Client: A lone tyrosine stands among leucines and isoleucines at the site on my target, a cupin domain-containing protein from Acetobacteraceae.

Target: MKKILLACALGLAGPAIAQQAPNPHAGHGIPAPTASFKAVVLLETPLQGTEHRIYRLYTIDLGPGGATPRHMHPGDEIALVTEGAVTLEMQGEEPRTFQAGQTFHPRPMTPHVARNASSTAPAKLTVSSITEAGKPSTIMVPLTN

Starting minibinder: MRLIFNELSLDEIRRAIIEMKSFLKALSKNPNFSEEDRKVFKAMFEVLVELQPEVEEEWKKRQ

Predicted starting complex, target first:
């Protein structure tokens, strides 16, 4: 094989890592834990025959008490819980908790949060996605009401 | 040309591919999903089938 796969070391953690923001009014002696969220793209490739579609495989790390931002996807995603437990909070649905070895498929264009179900242990996800090239893979939908 | 994002070790990426590929294969045959969803999962599975030997070959070169 003459072509060498070029690995790009891009920190495409599109969602911001949740920064711990100490509340200056926090009660004495009780520090607020920092919720953490990190996404790392492992690989990305155009689909053959559909150059306008991009496959991505990425991981999500949720520290204890951590959660994704509230967001939605125009494309298709399937998430596998690989460590801990994750509660999926889909708009218009009862929350559901998934254990390691289980998968969930958020419906396209439906706002949701993936939340670590534990306040003491980390949770981890591996995600497969197909999105349209040139369009955002993730749309932030913060609560306004 | 395919892009492989390589922030983790190649062994970690290889293991993630193998694991997700296995789940995607099962999901593509799961009748609780619509035919449309199963076709999407199959497309994802086929990408990983194609990429896995390339990642494994590169991993072996670095051992």
């Amino acid at each position: 094989m003459k072509k060498i796969l070029l690995a790009c070391a891009l920190g495409l953690a599109g969602p911001a890592i949740a920064q711990q923001a100490p509340n200056p009014h926090a009660g004495h002696g009780i520090p607020a834990p920092t919720a953490s969220f990190k996404a790392v793209v492992l690989l990305e490739t155009p689909l053959q025959g559909t150059e306008h579609r991009i496959y991505r495989l990425y991981t999500i790390d949720l520290g204890p008490g951590g959660a994704t931002p509230r967001h939605m996807h125009p494309g298709d995603e399937i998430a596998l819980v690989t460590e801990g437990a994750v509660t999926l909070e889909m708009q218009g649905e009862e929350p559901r908790t998934f254990q390691a070895g289980q998968t969930f498929h958020p419906r396209p264009m439906t706002p949701h949060v993936a939340r670590n179900a534990s306040s003491t242990a980390p949770a981890k996800l591996t995600v497969s996605s197909i999105t349209e090239a040139g369009k955002p893979s993730t749309i932030m939908v913060p609560l306004t009401n | 040309m395919r892009l492989i994002f390589n922030e983790l070790s190649l062994d970690e990426i290889r293991r993630a591919i193998i694991e997700m590929k296995s789940f995607l294969k099962a999901l593509s045959k799961n009748p609780n999903f619509s035919e449309e969803d199963r076709k999407v999962f199959k497309a994802m599975f086929e990408v990983l089938v194609e990429l896995q030997p390339e990642v494994e070959e590169e991993w072996k070169k670095r051992q």

How do they fit together?

Consultant: The binder lays two helices across the target's largely hydrophobic strands. Every structure here, and every gain, loss or lack of change, is computed rather than measured. Each trial edits the best binder so far, called the reference, and is compared with it.

Client: What does E19W+F41H+A43L do?

Consultant: It is predicted to be harmless, with no gain. On helix 2, L43 rests against target I130, which alanine only grazes, but H41 keeps target I78 while losing H105. On helix 1, W19 has less contact with target L80 than glutamate does. These changes may offset one another, and the start remains the reference.

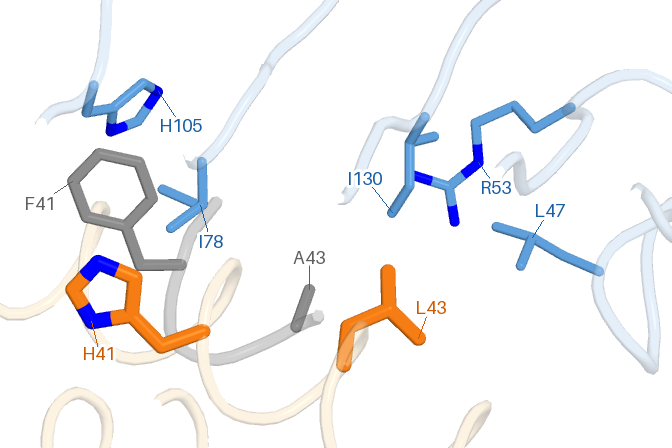
F41H+A43L near target I78, H105 and I130, with old side chains gray, new ones orange and target residues blue. The close-ups each come from a single predicted structure, whose polar contacts are dashed; only those that persist from model to model count as bonds in the text.

Client: And I13V+F23Y+F41Y?

Consultant: Expected affinity is about the same, so nothing is kept. V13 still meets target L42, while Y23 retains target L80 and G101 but loses T103. Y41 adds a hydrogen bond to target H105, without lifting the combination.

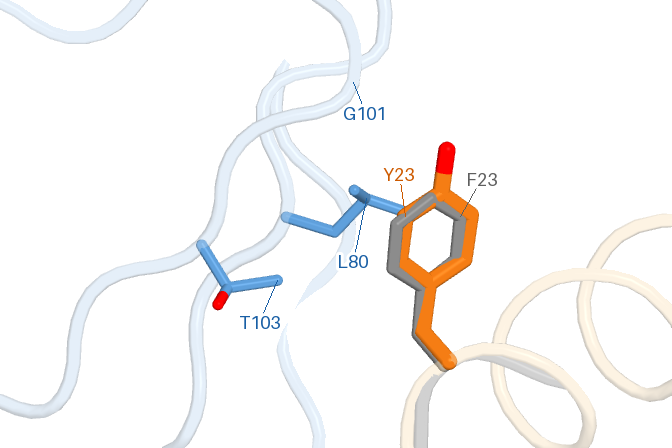
F23Y beside target L80, G101 and T103.

Client: How about L3F+D37P+L51F?

Consultant: That is a predicted loss. Both phenylalanines gain contacts around target L43, but binder I17 loses its hold there. P37 removes a repulsion with target D76, yet proline lacks a backbone amide hydrogen and may disturb helix 2.

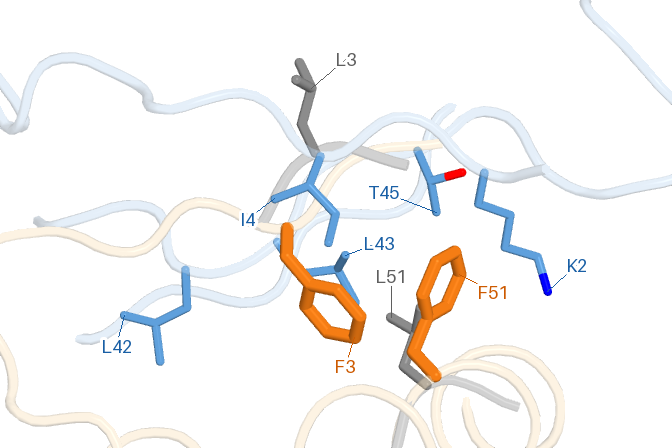
L3F+L51F near target K2, L43 and T45, with the old binder laid onto the new pose.

Client: What happens with M20L+V40R+V47L?

Consultant: It is expected to reduce affinity sharply, and no reliable bound arrangement emerges. In the reference, M20 reaches target L57, T126, V127 and S128, while V40 meets target D76 and V47 meets target Y55. Branched leucine may fit poorly where flexible methionine lies, though any of the edits could be responsible.

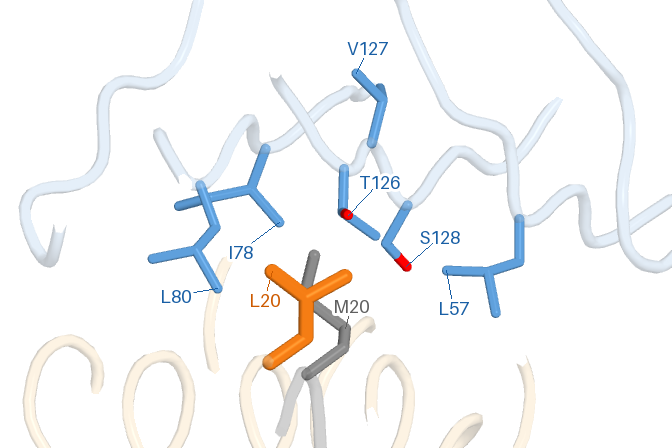
M20L with target L57, T126, V127 and S128.

Client: And R2D+E36R+F41Y?

Consultant: This is predicted to be helpful and becomes the reference. E36 has no lasting partner, whereas R36 forms a salt bridge with target D76, despite lying near the positive target R107. Y41 again hydrogen-bonds to target H105, and loop position 2 stays peripheral. Since F41Y appears earlier without a gain, the salt bridge is a plausible cause, but it is not isolated.

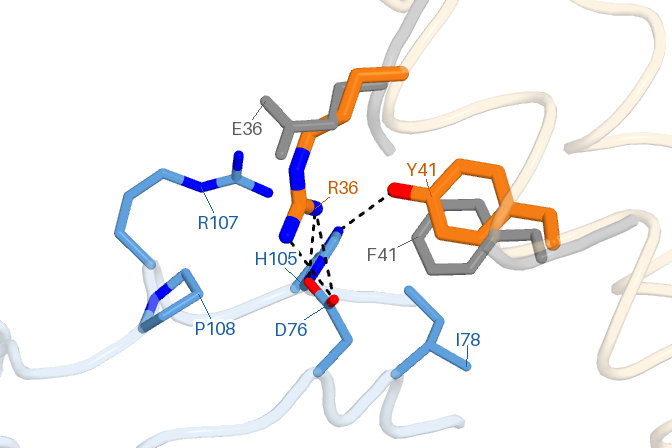
F41Y+E36R near target D76, I78, H105 and R107.

Client: From there, what about I4T+F23L+M44W?

Consultant: A large loss is predicted, leaving the binder's placement uncertain. In the reference, I4 is marginal and F23 covers target L80, G101 and T103. M44 nestles among target Y55, D76, I78 and S128 through I130, where a rigid tryptophan may be too bulky.

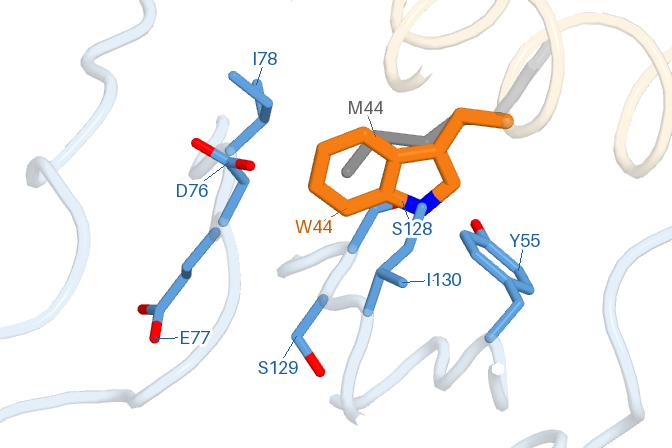
M44W among target Y55, D76, I78 and I130.

Client: What comes of L3F+L51Y+E57D?

Consultant: It is predicted to be harmless, and the reference stands. The binder shifts, and Y51 keeps target L43 while adding a hydrogen bond to target T45. Neither F3 nor D57 holds the target. Tolerance of F3 with an aromatic at 51 points toward D37P as the earlier problem.

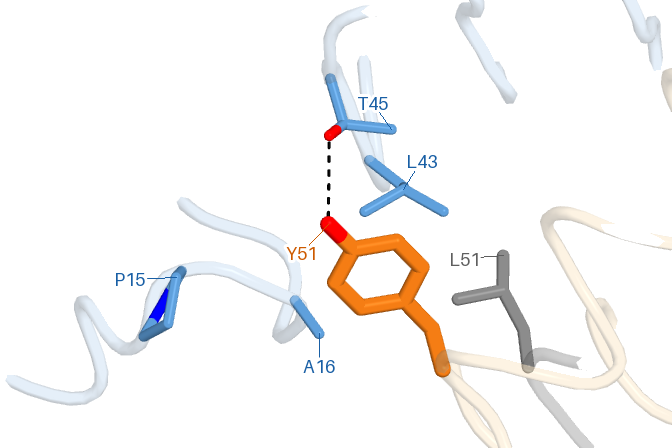
L51Y beside target L43 and T45.

Client: And M20H+V40H+M44N?

Consultant: That is predicted to be very harmful, with no dependable pose. Both methionines, which lie against the strands around target S128, become polar, as does the valine beside target D76. Burying polar groups without partners is a likely cost.

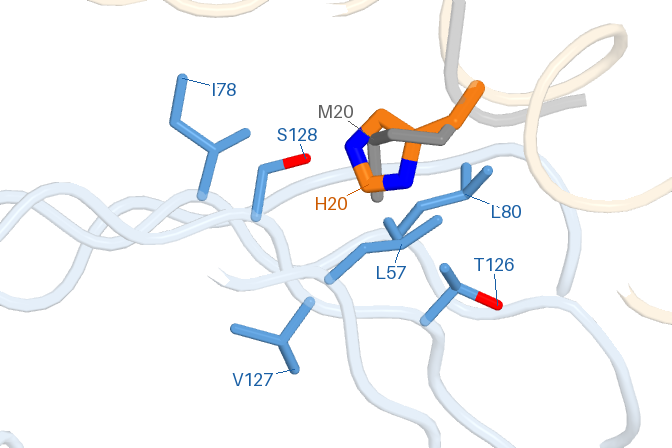
M20H with target L57, T126 and S128.

Client: How does D2N+F23V+K42L fare?

Consultant: No real change is predicted, so it is set aside. V23 keeps target L80 while giving up G101 and T103, suggesting that the ring is dispensable. Binder N2 and L42 have no stable target contact.

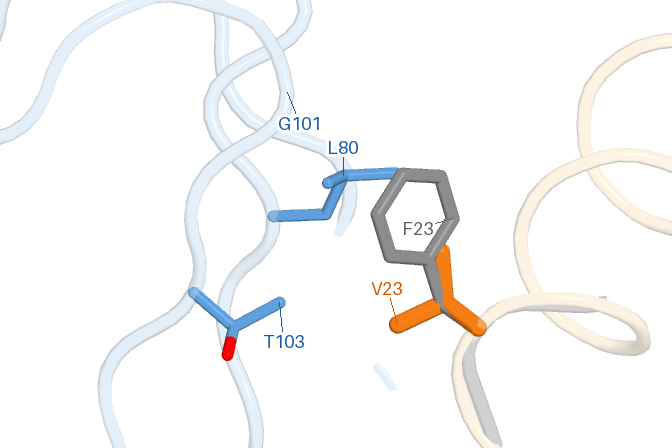
F23V beside target L80, G101 and T103.

Client: And I4K+F5V+F23V?

Consultant: Expected affinity again holds level, and the reference stays. V23 retains only target L80. In the binder's opening loop, K4 brushes target V41 and L42, while position 5 remains unengaged.

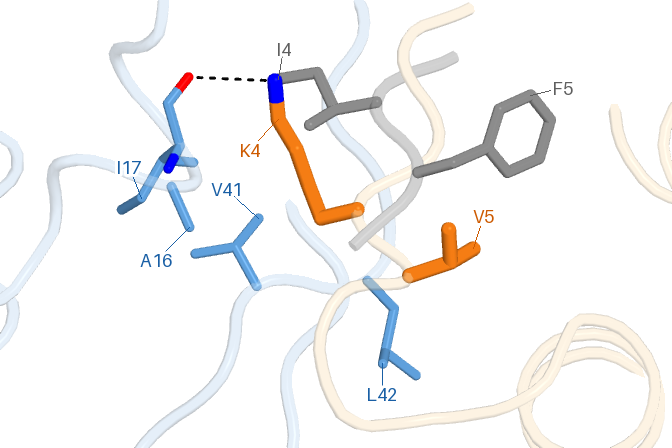
I4K+F5V near target V41 and L42, with the old binder laid onto the new pose.

Client: What about N6W+M20L+M44K?

Consultant: Affinity is expected to fall steeply, and the binder cannot be placed with confidence. N6 has no firm contact to lose, but both central methionines are replaced. Lysine could in principle pair with target D76, yet its charge may be poorly accommodated beside target I78 and I130.

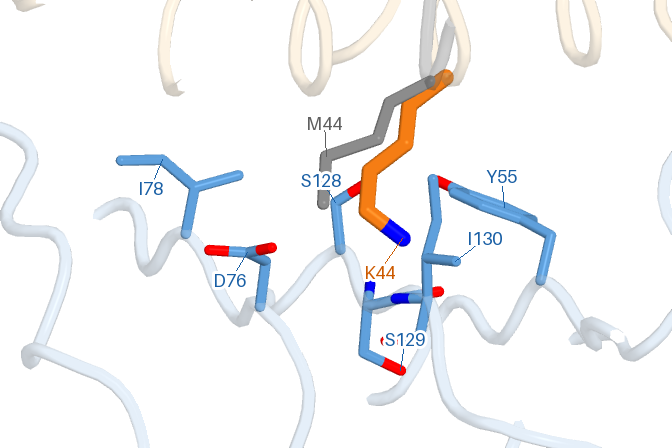
M44K near target D76, I78 and I130, with the variant laid onto the earlier design's pose.

Client: And E7N+L24E+R36M?

Consultant: This is a large predicted loss. M36 gives up the salt bridge to target D76, and N7 loses a faint contact with target K38. L24 lightly touches target I78 and S128, but E24 does not, perhaps because a charge is unwelcome there. The binder shifts, separating I17 from target L43 and M20 from target T126. Either the new charge or the missing bridge could contribute.

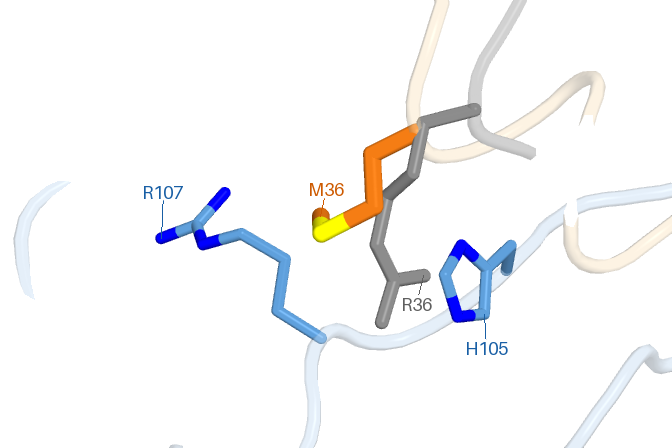
R36M near target H105 and R107, with the old binder laid onto the new pose.

Client: What does L8G+F23V+E57K do?

Consultant: It is predicted to be harmless but is not kept. The pose moves, G8 loses leucine's contacts with target V40 and L42, and V23 again holds only target L80. Position 57 stays off the target. The contacts do not explain why these losses cost so little.

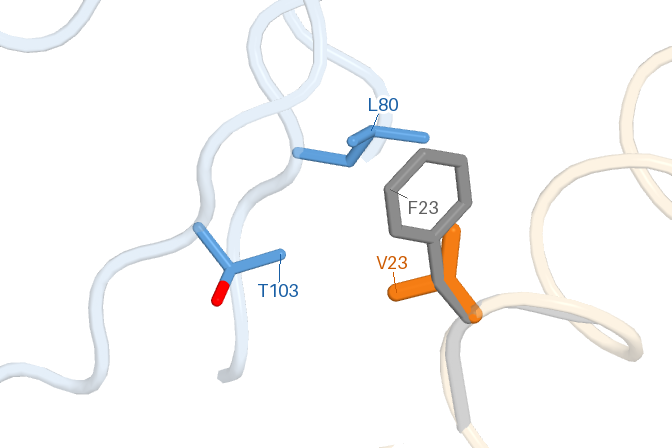
F23V near target L80 and T103, with the old binder laid onto the new pose.

Client: And S9K+I13T+A43T?

Consultant: It is expected to enhance affinity and becomes the reference. Unlike serine, K9 lies against target V40 and L42, probably through its hydrocarbon stem. T13 touches target L43 as well as L42, and T43 meets target I130 more fully than alanine. The binder also shifts, bringing its opening loop alongside the target strand: I4 makes a backbone hydrogen bond with target E44, and F5 meets target L43. No single edit can take the credit.

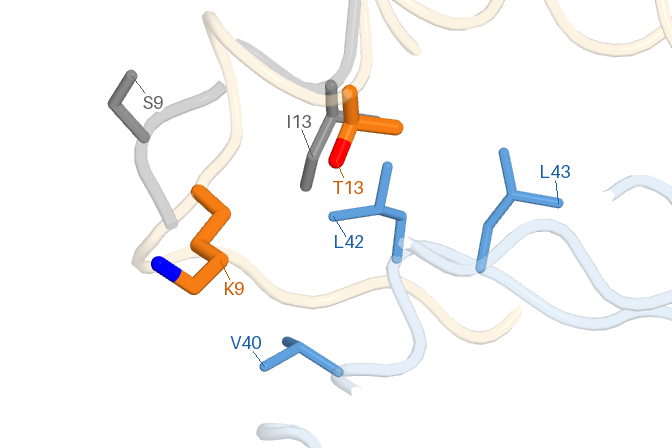
I13T+S9K against target V40, L42 and L43.

Client: How about E19D+F23I+L51E?

Consultant: The prediction is neutral, leaving the reference in place. The shorter D19 only skims target L80, while I23 keeps that contact alone. E51 retains target T45 but loses target L43, which binder L3 now covers, possibly compensating.

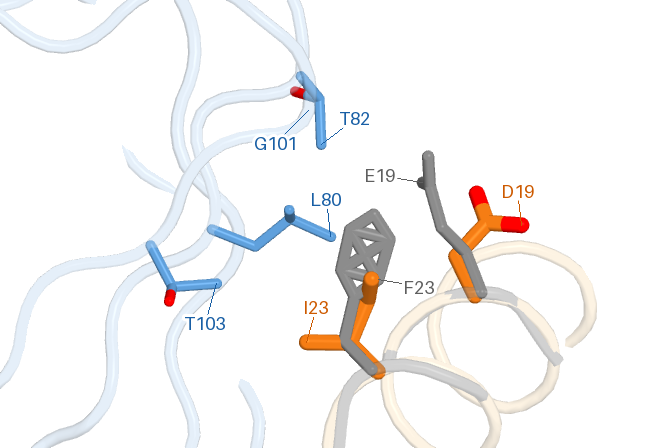
F23I+E19D near target L80, T82, G101 and T103.

Client: And M1R+D2E+T13N?

Consultant: Neither gain nor loss is predicted, so these are not kept. R1 adds hydrogen bonds to target K2, T45 and P46, and E2 preserves a backbone bond to target T45. N13 bonds to the backbone of target L42 but leaves target L43. The extra bonds may merely replace bonds to water.

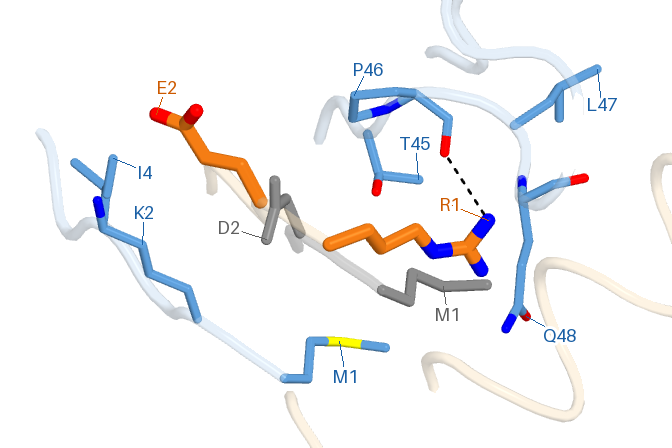
D2E+M1R near target M1, K2, I4, T45 and P46.

Client: What of I4K+F5V+Y41F?

Consultant: It is predicted to be harmless, and the reference holds. K4 keeps the backbone bond to target E44 and adds a salt bridge, while V5 largely withdraws from target L43. F41 still lies against target I78 and H105 without the hydrogen bond, so the hydroxyl seems optional.

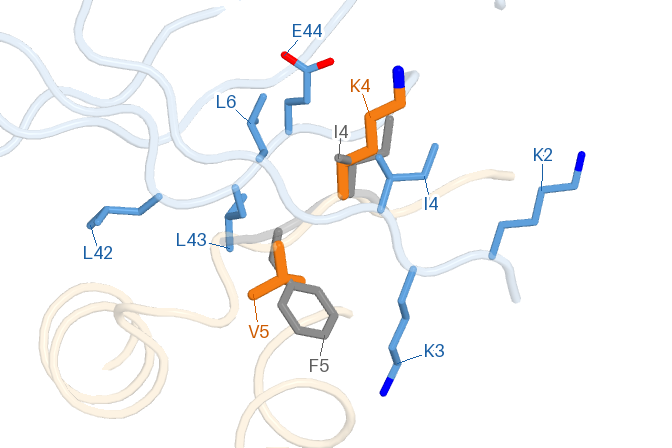
I4K+F5V beside target L42, L43 and E44.

Client: And D2N+E19I+V47T?

Consultant: Expected affinity is essentially unchanged, and the edits are dropped. N2 stays on target P46 but loses the backbone bond to target T45, and I19 only grazes target L80. T47, similar in shape to valine, keeps target Y55 and adds target L47.

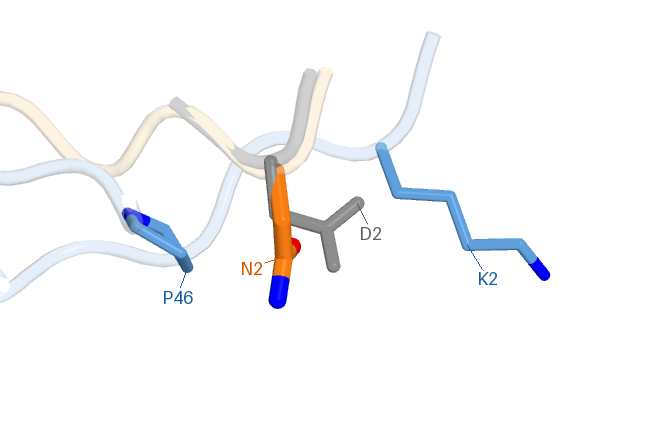
D2N near target K2 and P46.

Client: Which design is best overall?

Consultant: The one carrying R2D+S9K+I13T+E36R+F41Y+A43T, a predicted gain over the start with a confidently modelled interface: MDLIFNELKLDETRRAIIEMKSFLKALSKNPNFSERDRKVYKTMFEVLVELQPEVEEEWKKRQ

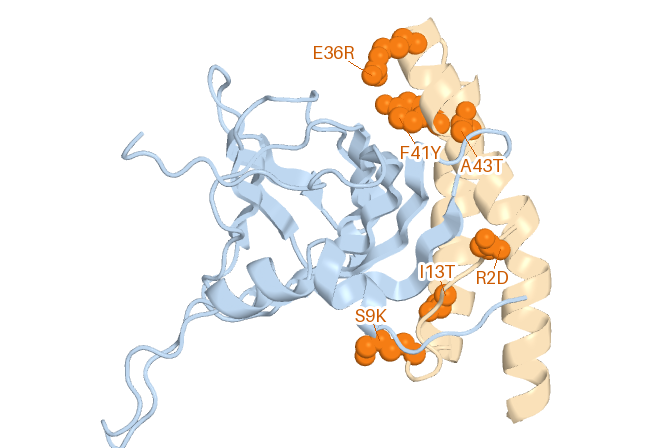
The final complex, with the target pale blue, the binder pale orange and side chains that differ from the start as orange spheres.

Client: So what does this target want from a binder?

Consultant: The predictions favor flexible, nonpolar methionines at binder positions 20 and 44, lying across target Y55, L57, I78 and T126 through I130. Every trial replacing either brings a large predicted loss, though always alongside other edits.

Around that core, they favor R36 opposite target D76, an aromatic at 41 against target I78 and H105, and T43 on target I130. K9 and T13 sit by target L42, with the opening loop pairing along that strand. Position 23 accepts smaller hydrophobic residues that still reach target L80, and positions 19 and 51 tolerate varied chemistry.

The combined edits argue against bulky or polar replacements for the methionines, and more tentatively against large polar residues at 40, a charge at 24 or proline at 37. Extra hydrogen bonds at the rim are no guarantee of a predicted gain.